Mutational analysis of a nanobody against a YlxR family protein

The target was a bacterial YlxR family protein, and the binder was a nanobody (VHH) of 116 residues. Both chains were numbered sequentially from the first residue shown, so the nanobody positions do not follow an antibody numbering scheme.

Target sequence: MTGKHIPIRTCVGCRRRDAQERLVRIAVDQGRPVVDPMRKRPGRGAYVHADPVCATRAVRGRGLARGLRLGGAIPTDSQHLLLDQLMGEIAIESRRQ
Starting nanobody sequence: QVQLVESGGGLVQPRGSLRLSCAASGFTSSIFLVSWYRQAPGKEREMVSTILIRSGRANYSDSVKGRFTISRDNAKNTVYLHMNSLKPEDTAVYYCNAYSDDDTPWGQGTQVTVSS

Structure prediction before any mutation:
Amino acid sequence: MTGKHIPIRTCVGCRRRDAQERLVRIAVDQGRPVVDPMRKRPGRGAYVHADPVCATRAVRGRGLARGLRLGGAIPTDSQHLLLDQLMGEIAIESRRQ
Amino acid sequence: QVQLVESGGGLVQPRGSLRLSCAASGFTSSIFLVSWYRQAPGKEREMVSTILIRSGRANYSDSVKGRFTISRDNAKNTVYLHMNSLKPEDTAVYYCNAYSDDDTPWGQGTQVTVSS
């Protein structure tokens, strides 16, 4: 049995550590947070569980903005859009099971 | 502040149906997301279903997918959980929870019992 080393990341929503595959990466594009499901975007990233509660905590709280080193709070309309995108990724992950 | 009141629980036969309601009052425009949880005796509270209020996008746990449907009526500030094909293992206290700007309130819970 060949073992694989799976990176461990901290969820910015709940602050618990987990395997990277259980998490969705969020990166920065032109100062804005964007979901990076393929983990291809360069630069700083933050990770959040593929889970609605963790996603909401990360986006509404300071966790995501702090993890991405944004200059301030994520605007409310951007929060709603980002949550919708994350919920879409959660649905995709559920179908893979 | 936001207050939540659940209703619609009761005793039902296996393969029966129930509709739970989660009525929100107070500063309801600040609600981002509403979830249903359940807790059976001796078990941890588990998420059942979640809905984003603005878009209506919903998610379900594997144990209820295909049997339960979450929906919202924003004009009435109410979220519903339509439960079909009920099984004895669905017996639990069902709670709704809201994520809002100021707090994350819970309802009081409503008992669902599926008789054998």

The effects on binding, like the structures themselves, were computed from models and have not been tested by experiment.

The modelled site lay mostly on helices of the target and combined three kinds of surface. P52, V53, L83, M87 and I90 offered apolar contacts, R57 and R60 carried positive charge, and D77 and D84 carried negative charge. H80 lay among them. In the starting nanobody, F32 (CDR1) packed against R60, Q79, H80 and L83. In CDR2, L52 covered L83, D84 and M87, while R54 and R57 formed salt bridges with D77 and D84, respectively. In CDR3, Y99 rested on V53, T56 and R57, and D101 paired with R60. The framework residue M47 touched P52. Each mutant below was compared with the current lead, which at the outset was the starting nanobody.

1. The first mutant carried D101W in CDR3. D101 had held the target's R60 in two ways, through a hydrogen bond from its own backbone and through a salt bridge. Predicted binding was weaker, and the current lead was retained. The model gave W101 no reliable placement, so its contacts could not be read. A likely reason is that tryptophan, bulky and uncharged, could not replace the negative charge facing R60.

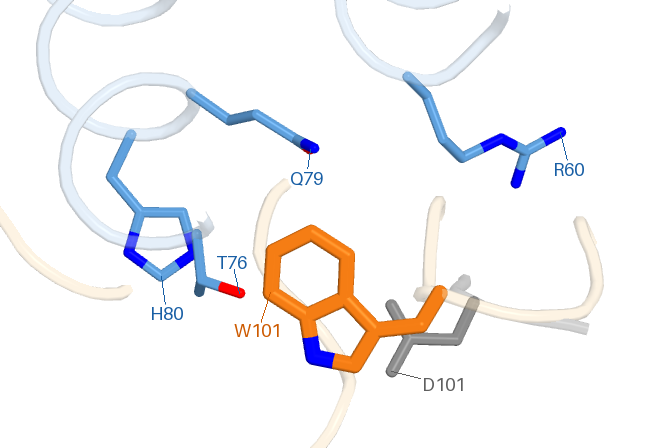
Close-up of D101W, with the old side chain in gray, the new one in orange and the target residues R60, T76, Q79 and H80 in blue. Only one of the repeated predictions is pictured each time, with dashes for its possible hydrogen bonds; only those that persist from model to model count as bonds in the text.

2. The second mutant combined R57K in CDR2 with Y99G in CDR3. The binder's R57 had formed a salt bridge with D84, a side-chain hydrogen bond to the backbone of D84, and packing contacts with M87 and G88. Y99 had packed against V53, T56 and the target's R57. Predicted affinity was essentially unchanged, and the mutations were not carried forward. K57 kept the salt bridge with D84, whereas G99 made only slight contact with T56 and R60. The retained positive charge may have helped to offset the lost aromatic contact, although the pair was not separated.

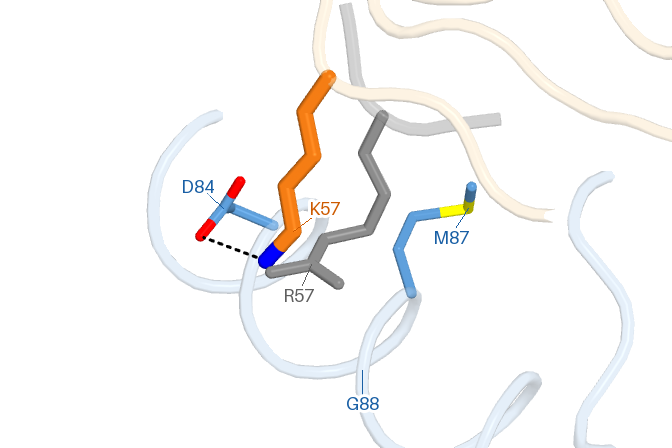
Close-up of R57K, with the target residues D84, M87 and G88.

3. Two CDR3 mutations, S100I and T104E, were introduced together. S100 had made a backbone hydrogen bond to R60, and T104 had no steady contact with the target. The combination was computed to be favorable, and this mutant became the current lead. E104 formed a salt bridge with the target's R57, while I100 made only marginal contact with R60. The pose also shifted: S30 gained a hydrogen bond to H80 and L33 packed against T56, but M47 lost P52. Opposite charges at E104 and R57 offer a plausible reason, though the contribution of each mutation remained unresolved.

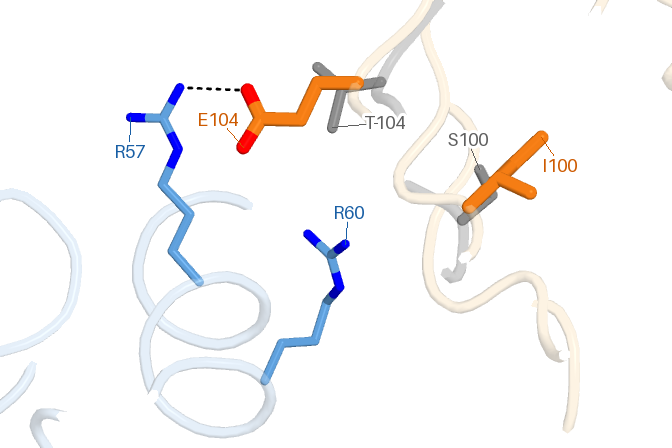
Close-up of T104E and S100I, with the target residues R57 and R60.

4. I31V in CDR1 was paired with D101I in CDR3. I31 had only grazed H80, and D101 now held R60 through its backbone hydrogen bond. Predicted binding was much weaker, and the lead was unchanged. Neither new side chain could be placed with confidence. Because I31V is a small change between similar apolar residues, the loss of the aspartate is the likelier cause, but this pair alone could not establish it.

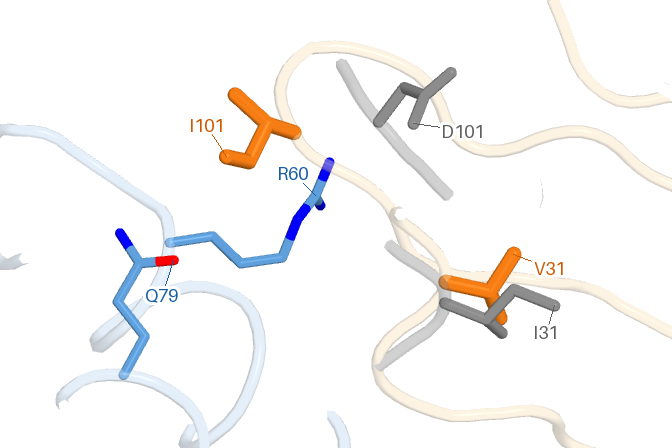
Close-up of D101I and I31V, with the variant laid onto the earlier design's pose and the target residues R60 and Q79.

5. D101Y was then examined alone. The residue it replaced still made the backbone hydrogen bond to R60. This mutation was computed to be strongly unfavorable and was discarded. Y101 had no dependable position in the model. Tyrosine is polar at its tip but normally uncharged, so it probably could not stand in for a compact acidic residue beside R60.

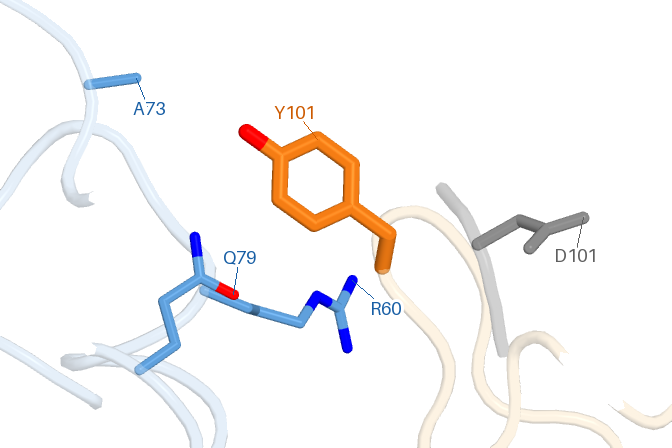
Close-up of D101Y, with the target residues R60, A73 and Q79.

6. The next mutant joined S30T in CDR1 to D103S in CDR3. S30 had hydrogen-bonded to H80, while D103 had made only light contact with R60. Predicted affinity did not change appreciably, and the current lead was kept. T30 retained a faint contact with H80 and S103 a similar one with R60. Elsewhere, Y99 released the target's R57, while M47 regained P52 and the binder's R57 regained its hydrogen bond to the backbone of D84. These gains and losses may have roughly balanced.

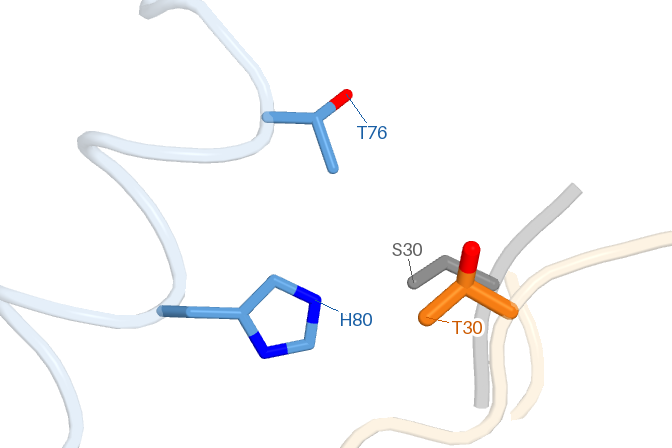
Close-up of S30T, with the target residues T76 and H80.

7. L33K in CDR1 and S55A in CDR2 were tested as a pair. L33 had packed against P52, V53 and T56, and S55 had both hydrogen-bonded to D84 and packed on it. Predicted binding was much weaker, so neither mutation was retained. The model did not settle on a position for K33 or A55. Lysine would have brought a charge to a largely apolar contact, and alanine could not supply the side-chain hydrogen bond; either change might have contributed.

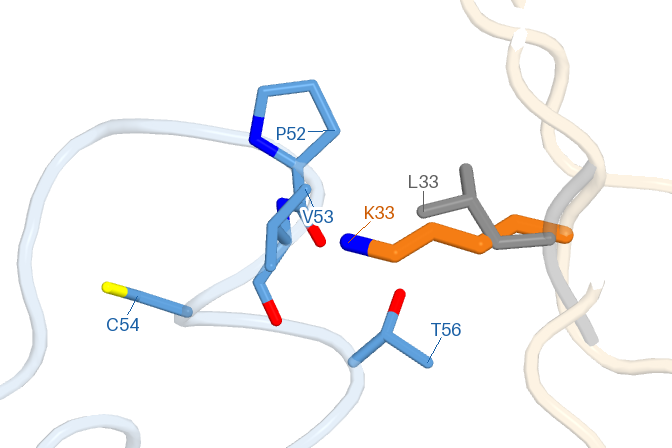
Close-up of L33K, with the variant laid onto the earlier design's pose and the target residues P52, V53, C54 and T56.

8. L33H was combined with R54I in CDR2. L33 had its contacts with P52, V53 and T56, while R54 formed a salt bridge with D77 and packed against H80. The pair was computed to be neutral, and the lead stood. H33 packed on T56 and hydrogen-bonded to it, and I54 kept its packing on H80 without the salt bridge. D102 gained a salt bridge with R60, but D101 lost its backbone hydrogen bond there. The preserved contacts with T56 and H80 may explain why the substitutions were tolerated.

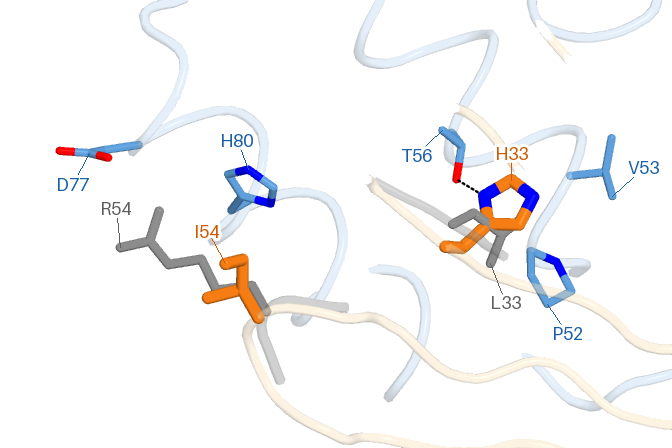
Close-up of L33H and R54I, with the target residues P52, V53, T56, D77 and H80.

9. Two CDR2 mutations, T50H and S55I, followed. T50 had packed on P52, and S55 had contacted D84 by packing and a hydrogen bond. Predicted affinity was about the same, and the mutant was set aside. H50 moved to V53, and I55 packed on M87 in place of D84. The binder's R57 and E104 both lost their salt bridges, while R54 gained one with D84. New apolar contact with M87 may have compensated in part, but the contacts do not fully account for the result.

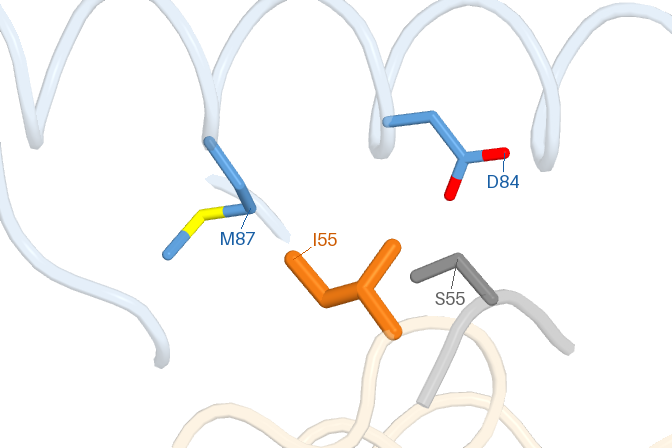
Close-up of S55I, with the target residues D84 and M87.

10. S30R in CDR1 was introduced with R54G in CDR2. S30 had hydrogen-bonded to H80, and R54 had reached both D77 and H80. Predicted binding was much weaker, and the current lead was kept. No trustworthy placement emerged for R30 or G54. Glycine has no side chain with which to cover H80 or pair with D77, which may have mattered, although the larger, charged R30 could equally have contributed.

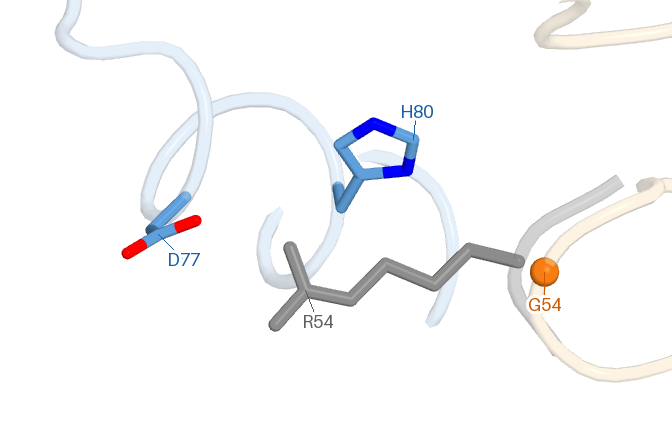
Close-up of R54G, with the target residues D77 and H80.

11. D102N replaced an acidic CDR3 residue that had made only a light contact with R60. Predicted affinity was unaltered within the resolution of the comparison, and the mutation was not adopted. N102 made the same light contact, although S30 lost its hydrogen bond to H80. Since D102 had formed no salt bridge in this lead, removing its charge probably cost little.

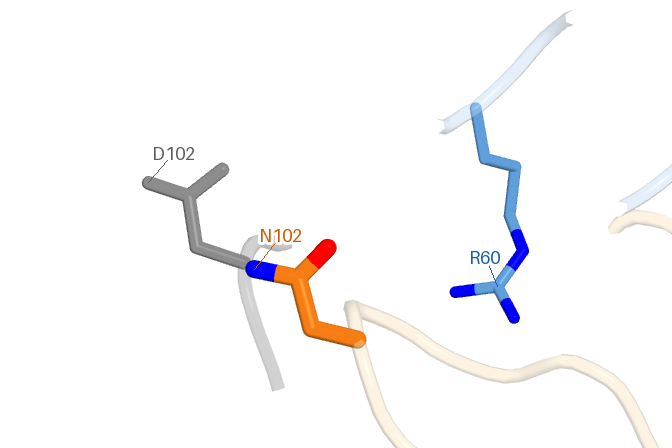
Close-up of D102N, with the target residue R60.

12. R54H was made alone in CDR2, where R54 had paired with D77 and packed against H80. The mutation was computed to be favorable, and this mutant became the current lead. H54 kept the packing on H80 but not the salt bridge with D77. The pose shifted: D102 formed a salt bridge with R60 and E104 added packing on the target's R57, while S30 lost its hydrogen bond to H80. The smaller aromatic ring probably suited H80, and the new charged contacts in CDR3 may have helped.

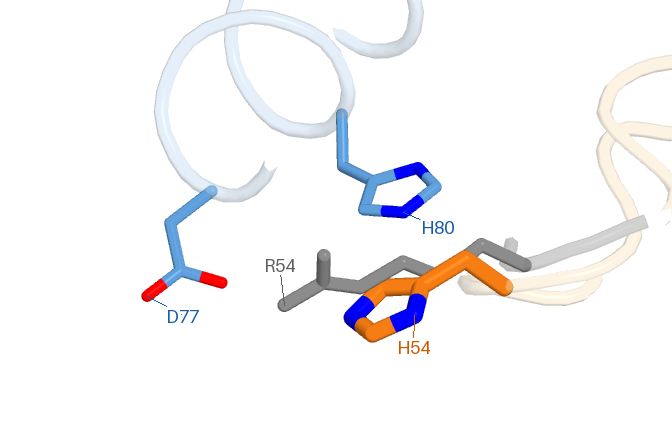
Close-up of R54H, with the target residues D77 and H80.

13. L52V and N59D were combined in CDR2. L52 had packed on L83 and M87, and N59 had packed on M87. Predicted binding was much weaker, and both mutations were dropped. V52 and D59 lacked a confident placement. Valine is shorter than leucine and may have filled the apolar contact less well, while aspartate would have placed a charge near M87; the two effects could not be distinguished.

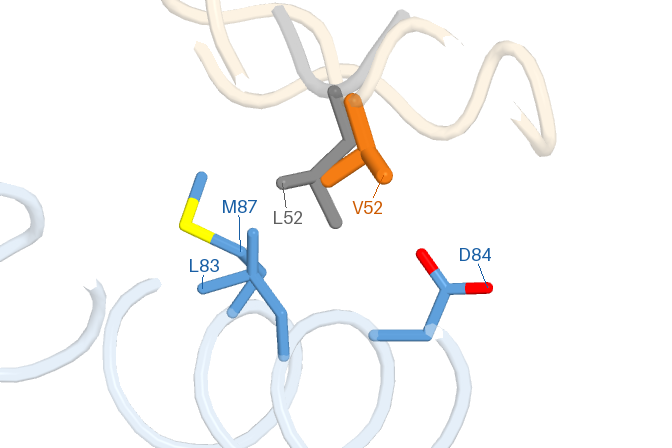
Close-up of L52V, with the target residues L83, D84 and M87.

14. N59I was joined to E104Y in CDR3. N59 had touched M87, and E104 had packed on the target's R57 and formed a salt bridge with it. Predicted affinity was lower, and the current lead was retained. I59 packed on M87 and I90. Y104 packed on V53, T56 and R57 and hydrogen-bonded to T56 and to the backbone of P52. The pose shifted, and L33 lost P52. The new contacts were numerous, so they do not by themselves explain the decline; the lost charge pairing with R57 is one possible reason.

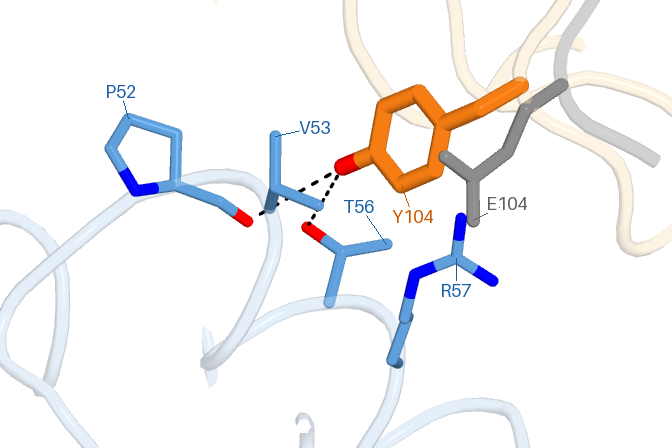
Close-up of E104Y, with the target residues P52, V53, T56 and R57.

15. F32W in CDR1 was paired with R57I in CDR2. F32 had packed on R60, H80 and L83, and the binder's R57 had formed a salt bridge with D84 while packing on M87. Predicted binding was much stronger, and this mutant became the current lead. W32 covered R60, T76, Q79, H80 and L83, and I57 packed on D84 and M87 without the salt bridge. The larger aromatic surface and the apolar contact with M87 are both plausible sources of the gain, which could not be divided between them.

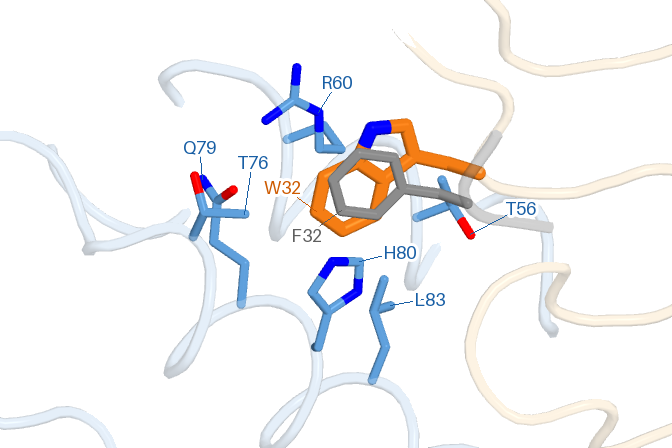
Close-up of F32W, with the target residues T56, R60, T76, Q79, H80 and L83.

16. I53T in CDR2 was tested with I100T in CDR3. Neither isoleucine had a steady contact with the target. Predicted affinity was effectively unchanged, and the lead was kept. The two threonines also lacked steady contacts. The salt bridge with R60 passed from D102 to D101, so a charged contact there was preserved, consistent with the neutral result.

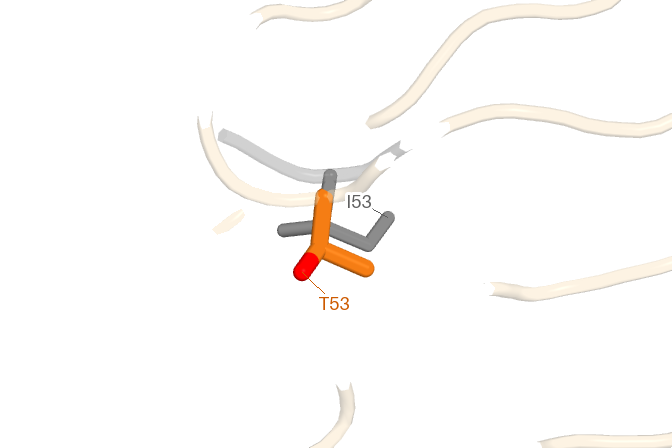
Close-up of I53T, with no target residue close enough to be drawn.

The best design overall was therefore the F32W and R57I mutant, which also carried S100I, T104E and R54H. Its predicted binding was much stronger than that of the starting nanobody, and its interface was modelled with confidence.

Sequence of the best design: QVQLVESGGGLVQPRGSLRLSCAASGFTSSIWLVSWYRQAPGKEREMVSTILIHSGIANYSDSVKGRFTISRDNAKNTVYLHMNSLKPEDTAVYYCNAYIDDDEPWGQGTQVTVSS

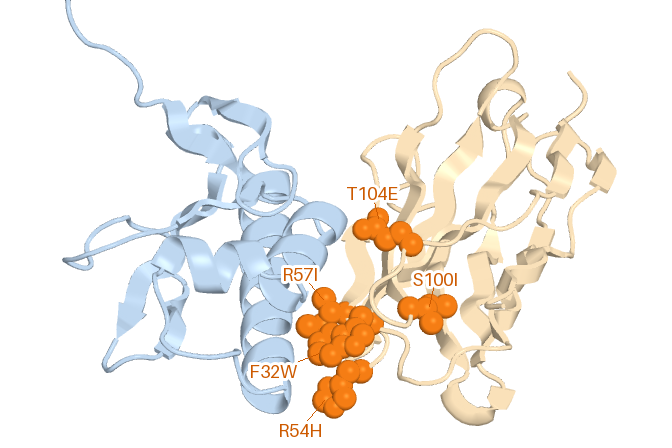
The whole final complex, with the target in pale blue, the binder in pale orange and the side chains that differ from the start shown as orange spheres.

Taken together, the predictions favored a binder that laid broad aromatic and apolar side chains across the helices and placed acidic groups near the target's arginines. At position 32, a large aromatic residue was favored over R60, H80 and L83, with tryptophan present in the strongest design. At position 54, histidine against H80 was favored on its own evidence; isoleucine was tolerated in a pair, whereas glycine appeared only in a strongly unfavorable one. At position 57, the salt bridge with D84 seemed dispensable, since isoleucine was part of the best pair, although F32W accompanied it.

Position 101 gave the most consistent warning: tryptophan, tyrosine and isoleucine were all unfavorable, the first two as single mutations, so aspartate is best kept. Glutamate at position 104 was favored opposite the target's R57, but both tests of that position involved a second mutation. At position 33, leucine or histidine appeared acceptable and lysine suspect. The companion mutation S55A clouds that last point, although S55I was tolerated in another pair. Leucine at 52 and asparagine at 59 are prudent to retain, as their replacements were never separated. Positions 53 and 100 tolerated threonine together and offer little direct contact to build on. What the predictions advise against is removing the acidic residue at 101, placing lysine against P52 and V53, or stripping the side chain that covers H80.